Minibinder designs against dITP/XTP pyrophosphatase from Candidatus Micrarchaeota

Target sequence: MQGDSLEVYFATSNKHKVEEAKKVLGTVGITVKHFPFVHREIRSDSLEEIAREAATAAFKQCRQPVFVEDTGLFIDSLNGFPGTFSAWTLKKIGLEGILKLMQGVNNRSAYFETYIAYKRDTSHISTFSGKCSGQISLEGRGSEGFGYDPLFVPDGHDQTFAESITLKNKLSHRYKSLLEFSKTLTSRR

Starting binder sequence: MDDEAEEARRHAQEYIEFILKFLDRFRKDAGGDADKKIAYRRLLLRFLKALASGDFDDDDDRDDADN

Folding the sequences together gives this model.
Amino acid sequence: MQGDSLEVYFATSNKHKVEEAKKVLGTVGITVKHFPFVHREIRSDSLEEIAREAATAAFKQCRQPVFVEDTGLFIDSLNGFPGTFSAWTLKKIGLEGILKLMQGVNNRSAYFETYIAYKRDTSHISTFSGKCSGQISLEGRGSEGFGYDPLFVPDGHDQTFAESITLKNKLSHRYKSLLEFSKTLTSRR
Amino acid sequence: MDDEAEEARRHAQEYIEFILKFLDRFRKDAGGDADKKIAYRRLLLRFLKALASGDFDDDDDRDDADN
């Protein structure tokens, strides 16, 4: 075996995502290099389309094999909102805004979904996804993690992602999508 | 003449149109679902408030709030 470690750039402005990606990909011998990246997302209801477009933009700047990641929280009773608006919504109305929209709502089903887009060269983009189903809590709980973690209780559990980052690291949409992505990288000759 | 101002207006219009399409679909999908009806009304009112105040710009396209 040629003893070279696999390296890949992660284009993002989100430090939490970089830390999570390093943990997951590191377990399979992949070194993640952070490429700080700020990019205006296209308006789409498709996480995959958004991620593909961002990967193209990131590759033009990074000029190395690079992946990007886009994640959304989809709430069933809000017909999928915030969905691909997740970052904007958190900034504009916060966790409390989501709770106000959900006050008195009985069906609290939701899921996180992530798409990773990987661009190795000028010709091809690969995508990978992961999903975690759960419920929107009645109030924010926990102080770990980031984003919507204080509102999300994964199916089969009692804690929010913000009450147990260990739980998040085992079940998360990002972990699942990174695991699928890693198979592409480690199966190459 | 002013390419930055025109691009900003086009971008804001695209964003508003995108959300209006989402809200129209949500209204139709709510049907007889009591939870969706309540949630739709709240989301619509929140959107209308944002339009009235001009708080509908897209000046921060980062993914740092996503999980």
């Amino acid at each position: 075996m040629q003893g070279d470690s696999l390296e890949v750039y992660f284009a993002t402005s989100n430090k939490h995502k970089v830390e999570e990606a390093k943990k997951v990909l590191g377990t399979v011998g992949i070194t993640v290099k952070h490429f700080p990246f700020v990019h205006r997302e296209i308006r789409s209801d498709s996480l995959e389309e958004i991620a593909r477009e961002a990967a193209t933009a990131a590759f033009k700047q990074c000029r190395q094999p690079v992946f990007v990641e886009d994640t959304g929280l989809f709430i069933d009773s809000l017909n999928g909102f915030p969905g691909t608006f997740s970052a904007w919504t958190l900034k504009k109305i916060g966790l409390e805004g989501i709770l106000k929209l959900m006050q008195g709502v009985n069906n609290r089903s939701a899921y996180f979904e992530t798409y990773i887009a990987y661009k190795r060269d000028t010709s091809h983009i690969s995508t990978f996804s992961g999903k975690c189903s759960g419920q929107i809590s009645l109030e924010g709980r926990g102080s770990e993690g980031f984003g919507y973690d204080p509102l999300f209780v994964p199916d089969g559990h009692d804690q929010t992602f913000a009450e147990s980052i260990t739980l998040k690291n085992k079940l998360s949409h990002r972990y699942k999508s990174l695991l699928e992505f890693s198979k592409t990288l480690t199966s190459r000759r | 003449m002013d390419d930055e101002a025109e691009e900003a207006r086009r971008h804001a219009q695209e964003y508003i149109e995108f959300i209006l399409k989402f809200l129209d679909r949500f209204r139709k999908d709510a049907g007889g679902d009591a939870d969706k009806k309540i949630a739709y009304r709240r989301l619509l009112l929140r959107f209308l408030k944002a339009l009235a105040s001009g708080d509908f710009d897209d000046d921060d396209d980062r993914d740092d709030a996503d999980n």

All structures and binding outcomes described here were predicted from computer models, and none was measured.

1. Following A39E, the complex was predicted to be far less stable, so the starting design was retained. Binder A39, in helix 2, had lightly touched target S77, L78 and L101. The variant could not be placed reliably on the target. A plausible reason was that a longer, charged side chain fitted poorly beside those leucines.

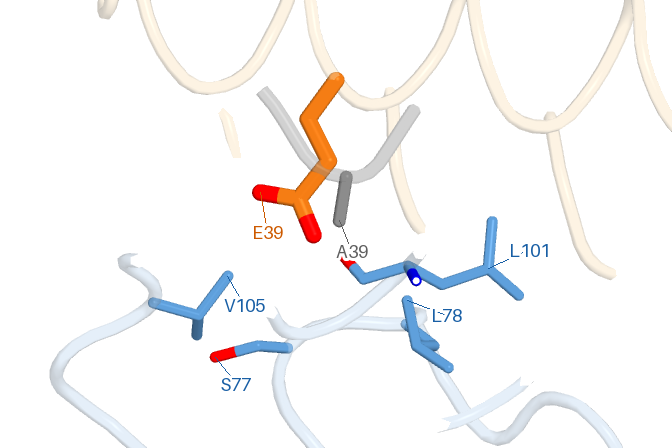
A39E laid onto the earlier design's pose, with the old side chain gray, the new one orange, and target S77, L78, L101 and V105 blue. Each close-up shows one of several predicted models, with close polar atoms joined by dashes; the description keeps to bonds found in a majority of the models.

2. D66S brought no clear predicted change from the best design so far and was set aside. In the binder's C-terminal loop, D66 had formed a salt bridge with target K17 while lying near the acidic E41 and D70. Serine instead hydrogen-bonded to the backbone of target T71, and binder D60 lost its salt bridge with target K91. Relief from repulsion may have offset the lost attraction.

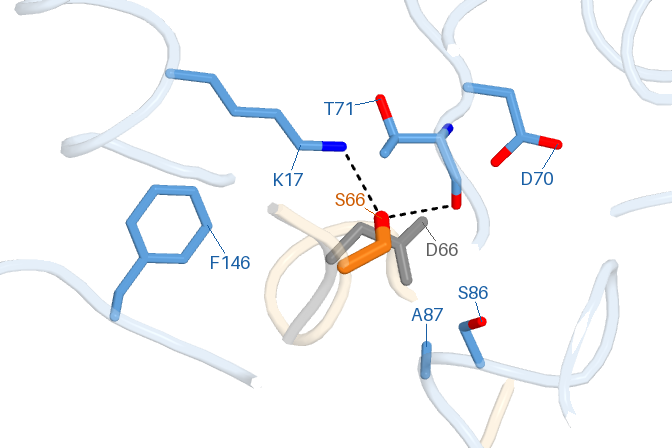
D66S with target K17, D70, T71 and A87.

3. Introducing R42H improved predicted binding, and this became the best design so far. In helix 2, arginine had hydrogen-bonded to the backbone of target L101 and Q103. Histidine bonded to the backbone of target K100 and L101 while still resting against L101 and Q103. Binder D35, I38 and A39 gained packing against target N107, V105 and L78, respectively, although the loop lost some contact. The shorter side chain may have let helix 2 settle closer.

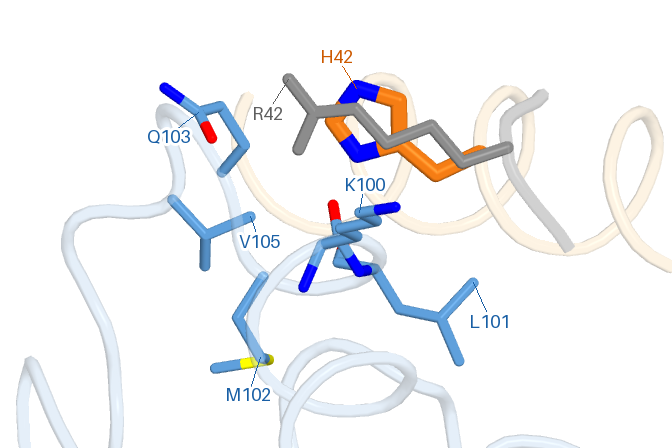
R42H with target K100, L101 and Q103.

4. The H11R edit was predicted to be neutral for binding and was not kept. H11, in helix 1, had hydrogen-bonded to target R40. Arginine still lay against R40 but traded that bond for a nearby like charge, which suggested that the bond was dispensable. Contacts in the binder's loop also shifted, complicating the comparison.

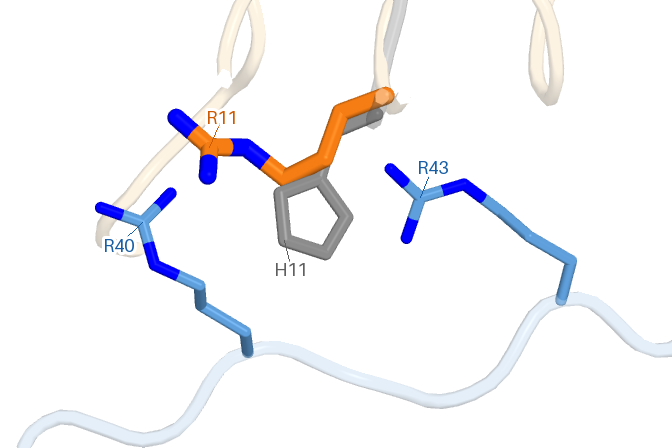
H11R with target R40 and R43.

5. The F18I design was expected to bind about as strongly, and F18 stayed. This helix 1 ring had covered target R43, S44, D45 and F85, whereas isoleucine reached only R43 and F85. A smaller hydrophobic side chain apparently supplied the useful part of that packing.

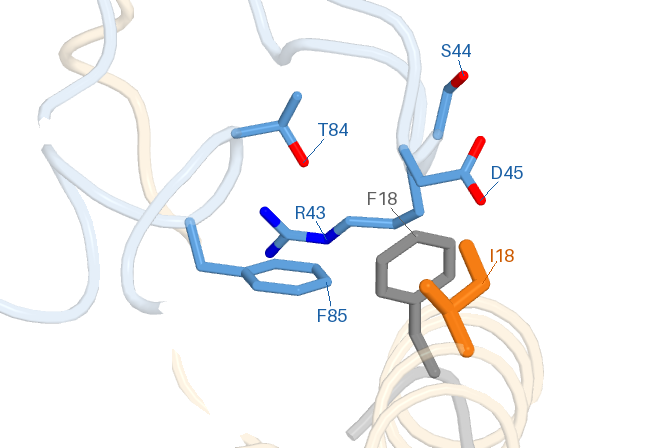
F18I with target R43, S44, D45 and F85.

6. Following D58W, the modelled complex was about equally stable, so the edit was dropped. Loop residue D58 had only grazed target K92. Tryptophan lay against target W88, and binder D57 gained a backbone hydrogen bond to target K92. The added contacts did not explain the lack of benefit.

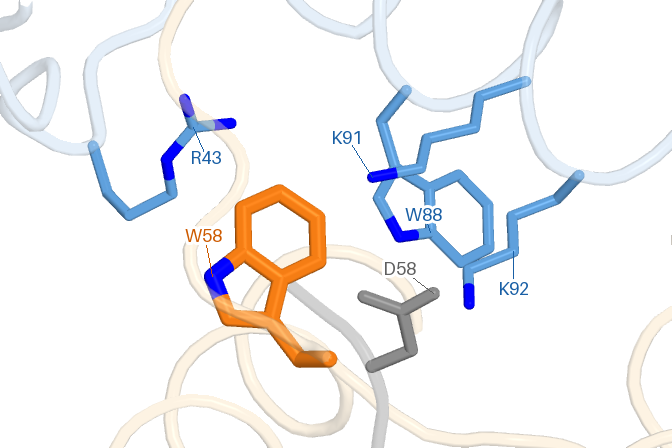
D58W with target R43, W88, K91 and K92.

7. D63E left predicted binding level with the best design so far and was not adopted. Loop residue D63 had sat near the like charge of target E41, while glutamate just brushed target K91. Binder D55 gained packing against target K92, and binder D64 a hydrogen bond to target T12, neither with evident benefit.

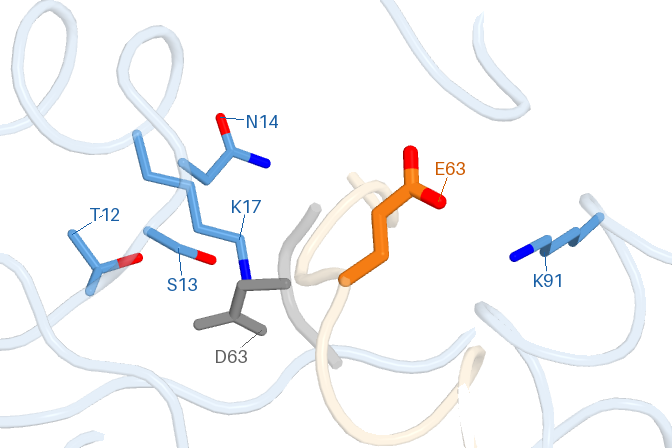
D63E with target T12, N14, K17 and K91.

8. Introducing I19F gave an improvement in predicted binding, and it joined R42H in the best design so far. In helix 1, isoleucine had contacted target F85 and W88, whereas phenylalanine met F81 and F85. The larger ring probably fitted this aromatic patch better. A salt bridge also appeared between binder E14 and target R40.

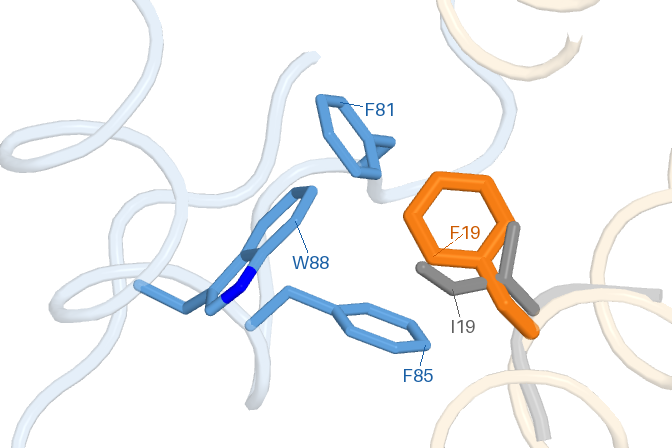
I19F with target F81, F85 and W88.

9. The H42F edit was predicted to be strongly destabilizing for binding, and H42 stayed. Histidine had hydrogen-bonded from helix 2 to the backbone of target K100 and L101, which a phenylalanine side chain cannot do. No dependable bound structure emerged, but the result suggested that this site needed a hydrogen-bond donor, as both arginine and histidine had provided.

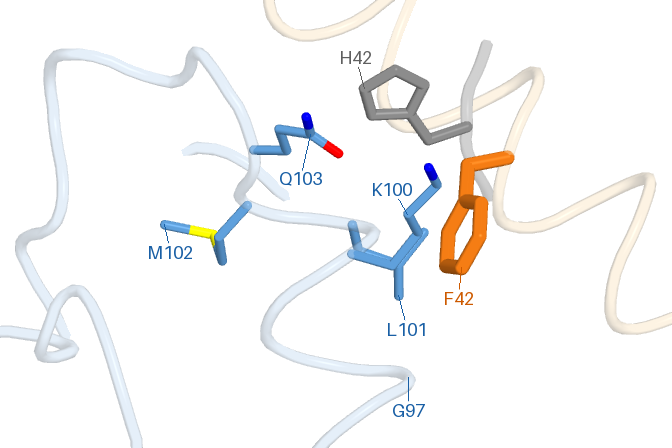
H42F with target K100, L101 and Q103.

10. The I38L design was expected to bind about as strongly and was set aside. In helix 2, isoleucine had leaned on target V105, and leucine kept that contact while also reaching G104. Either branched hydrophobic shape seemed adequate.

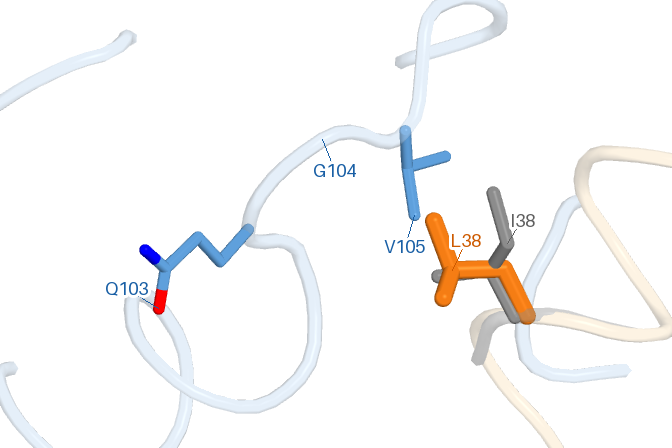
I38L with target Q103, G104 and V105.

11. Following D55A, the computed stability of the complex was essentially unchanged, and D55 stayed. This loop residue hydrogen-bonded to target K92 through its own backbone, so alanine preserved the bond. Target R40 exchanged its salt bridge with binder E14 for one with binder D59.

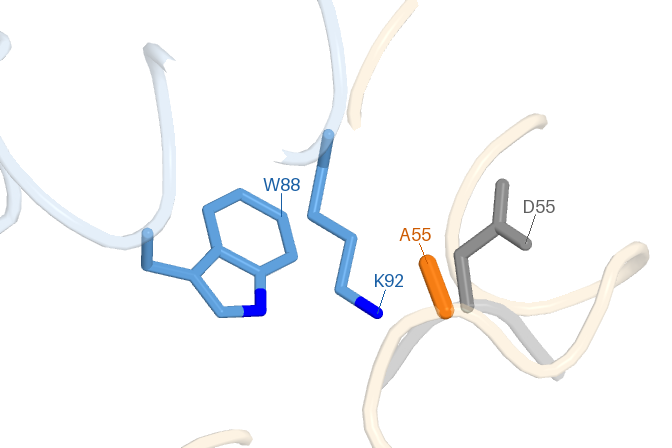
D55A with target W88 and K92.

12. Y15R roughly matched the best design so far in predicted binding and was not kept. The helix 1 tyrosine had rested against target R43, F85 and W88. Arginine retained only the W88 packing and approached the positive target residues R40 and R43, while binder F22 lost contact with target F85. The contacts did not explain why this was tolerated.

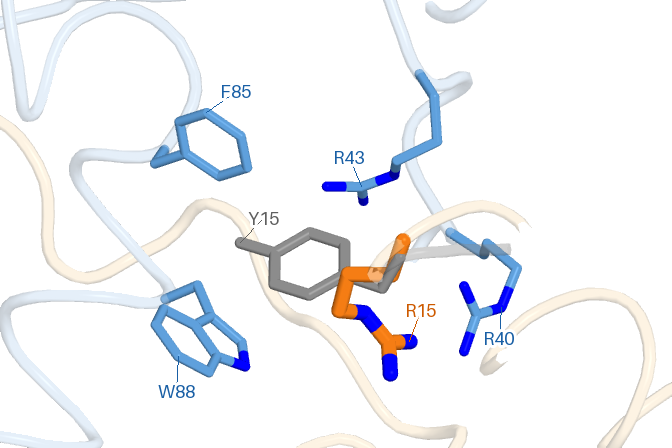
Y15R with target R40, R43, F85 and W88.

13. Introducing F22H caused a steep decline in predicted binding, and the edit was rejected. In helix 1, F22 had nestled against target N79, F81 and F85. Histidine kept F85 and hydrogen-bonded to target D45, but left N79 and F81. Binder E14 also lost its salt bridge with target R40. The new polar contact probably could not replace the phenyl ring's packing.

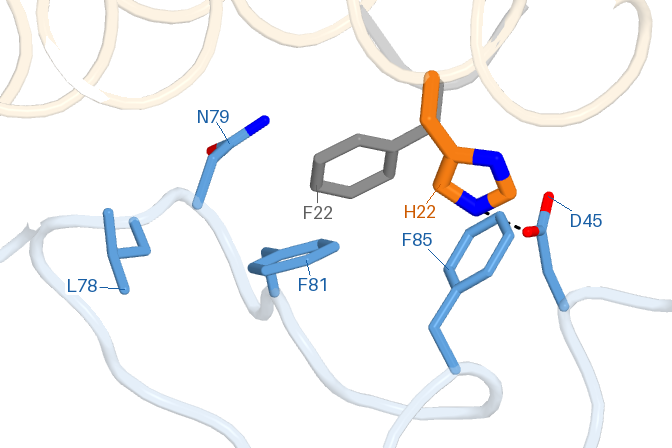
F22H with target D45, N79, F81 and F85.

14. The L43Y edit was computed to be severely destabilizing for binding, so L43 stayed. This helix 2 leucine had sat against target F81 and L101. With tyrosine, no trustworthy binding arrangement was found. Its bulk or its hydroxyl may have been hard to accommodate on that hydrophobic surface.

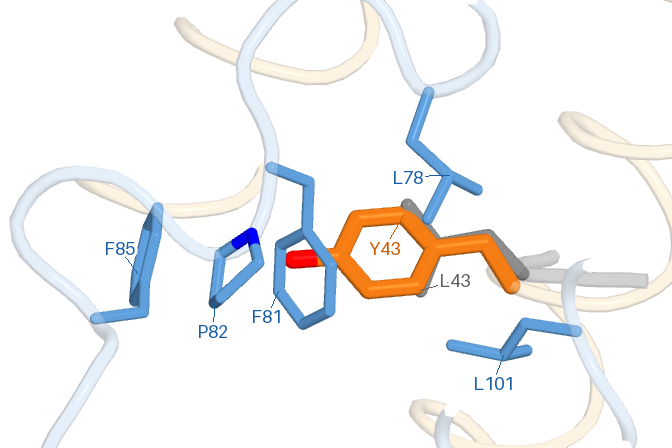
L43Y laid onto the earlier design's pose, with target L78, F81, F85 and L101.

15. The A39D design was expected to bind far less strongly and was discarded. In the best design so far, A39 in helix 2 rested directly against target L78. As with glutamate, the variant's position on the target was uncertain. Shortening the acid had not helped, although charge and size remained inseparable as causes, since both acids were larger than alanine.

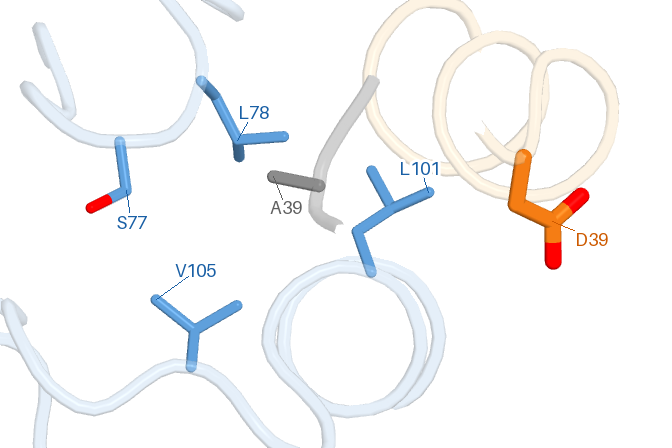
A39D laid onto the earlier design's pose, with target S77, L78, L101 and V105.

16. Following D66G, the complex was predicted to be about as stable, and the edit was left out. By this stage, loop residue D66 only skimmed target N14 and F146, and glycine made similarly faint contact with T71, A87 and R174. Binder E14 lost its salt bridge with target R40. Together with D66S, this suggested that the side chain at binder position 66 mattered little.

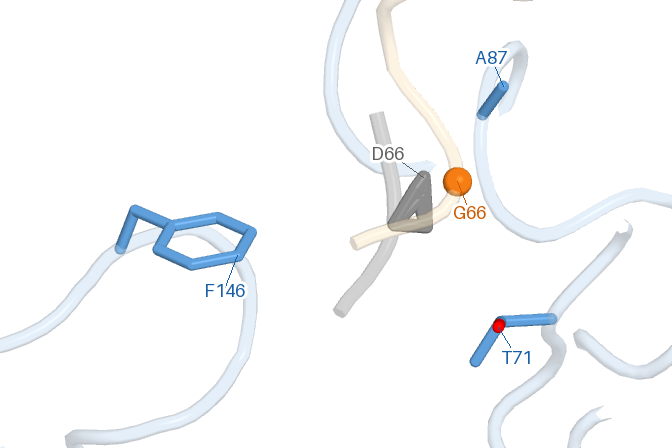
D66G with target T71, A87 and F146.

17. N67V produced no clear predicted change from the best design so far and was not adopted. The terminal asparagine had made only glancing contacts. Valine settled against target T71 and Y148 and formed a backbone hydrogen bond to target R174, while binder E14 again lost its salt bridge. Contacts at a presumably mobile chain end may have been worth little.

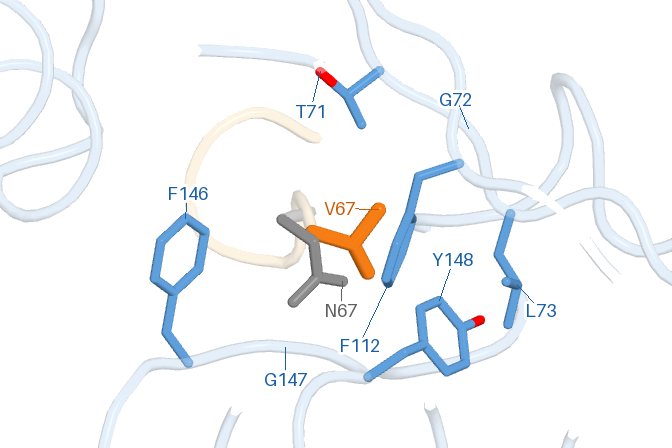
N67V with target T71, F146 and Y148.

The best design overall was I19F/R42H, which was predicted to bind far better than the start and had a confidently modelled interface.

Final binder sequence: MDDEAEEARRHAQEYIEFFLKFLDRFRKDAGGDADKKIAYRHLLLRFLKALASGDFDDDDDRDDADN

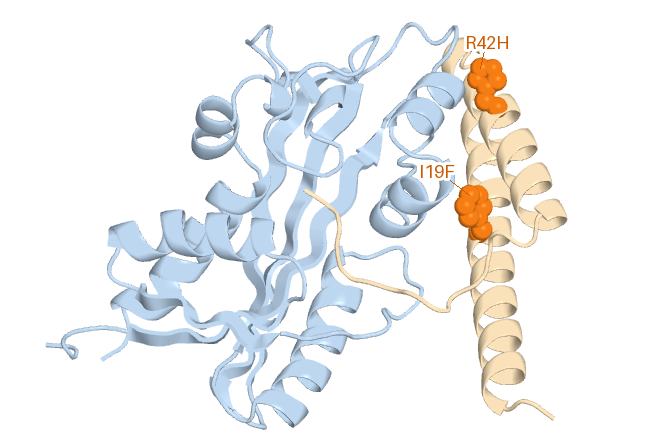
The final complex, with the target pale blue, the binder pale orange and the I19F/R42H side chains as orange spheres.

The predictions favored an interface carried by the two helices. On helix 1, they preferred phenylalanine at binder positions 19 and 22, against target F81 and F85. On helix 2, they favored a small, uncharged alanine at 39 beside target L78, leucine at 43 against target F81 and L101, and a compact hydrogen-bond donor, histidine, at 42 facing the backbone of target K100 and L101. Binder F26, D29 and K36 contacted the target's S77 to N79 stretch, and binder D35 its V105 to N107 stretch, but their importance went untested.

Binder positions 18 and 38 accepted the other hydrophobic side chains tried, and 11 and 15 tolerated arginine. The salt bridge from binder E14 disappeared in several neutral designs, so it seemed optional, and no loop edit clearly moved predicted binding. The predictions argued strongly against acids at binder position 39, a polar histidine at 22, a bulky tyrosine at 43, and a ring unable to donate hydrogen bonds at 42.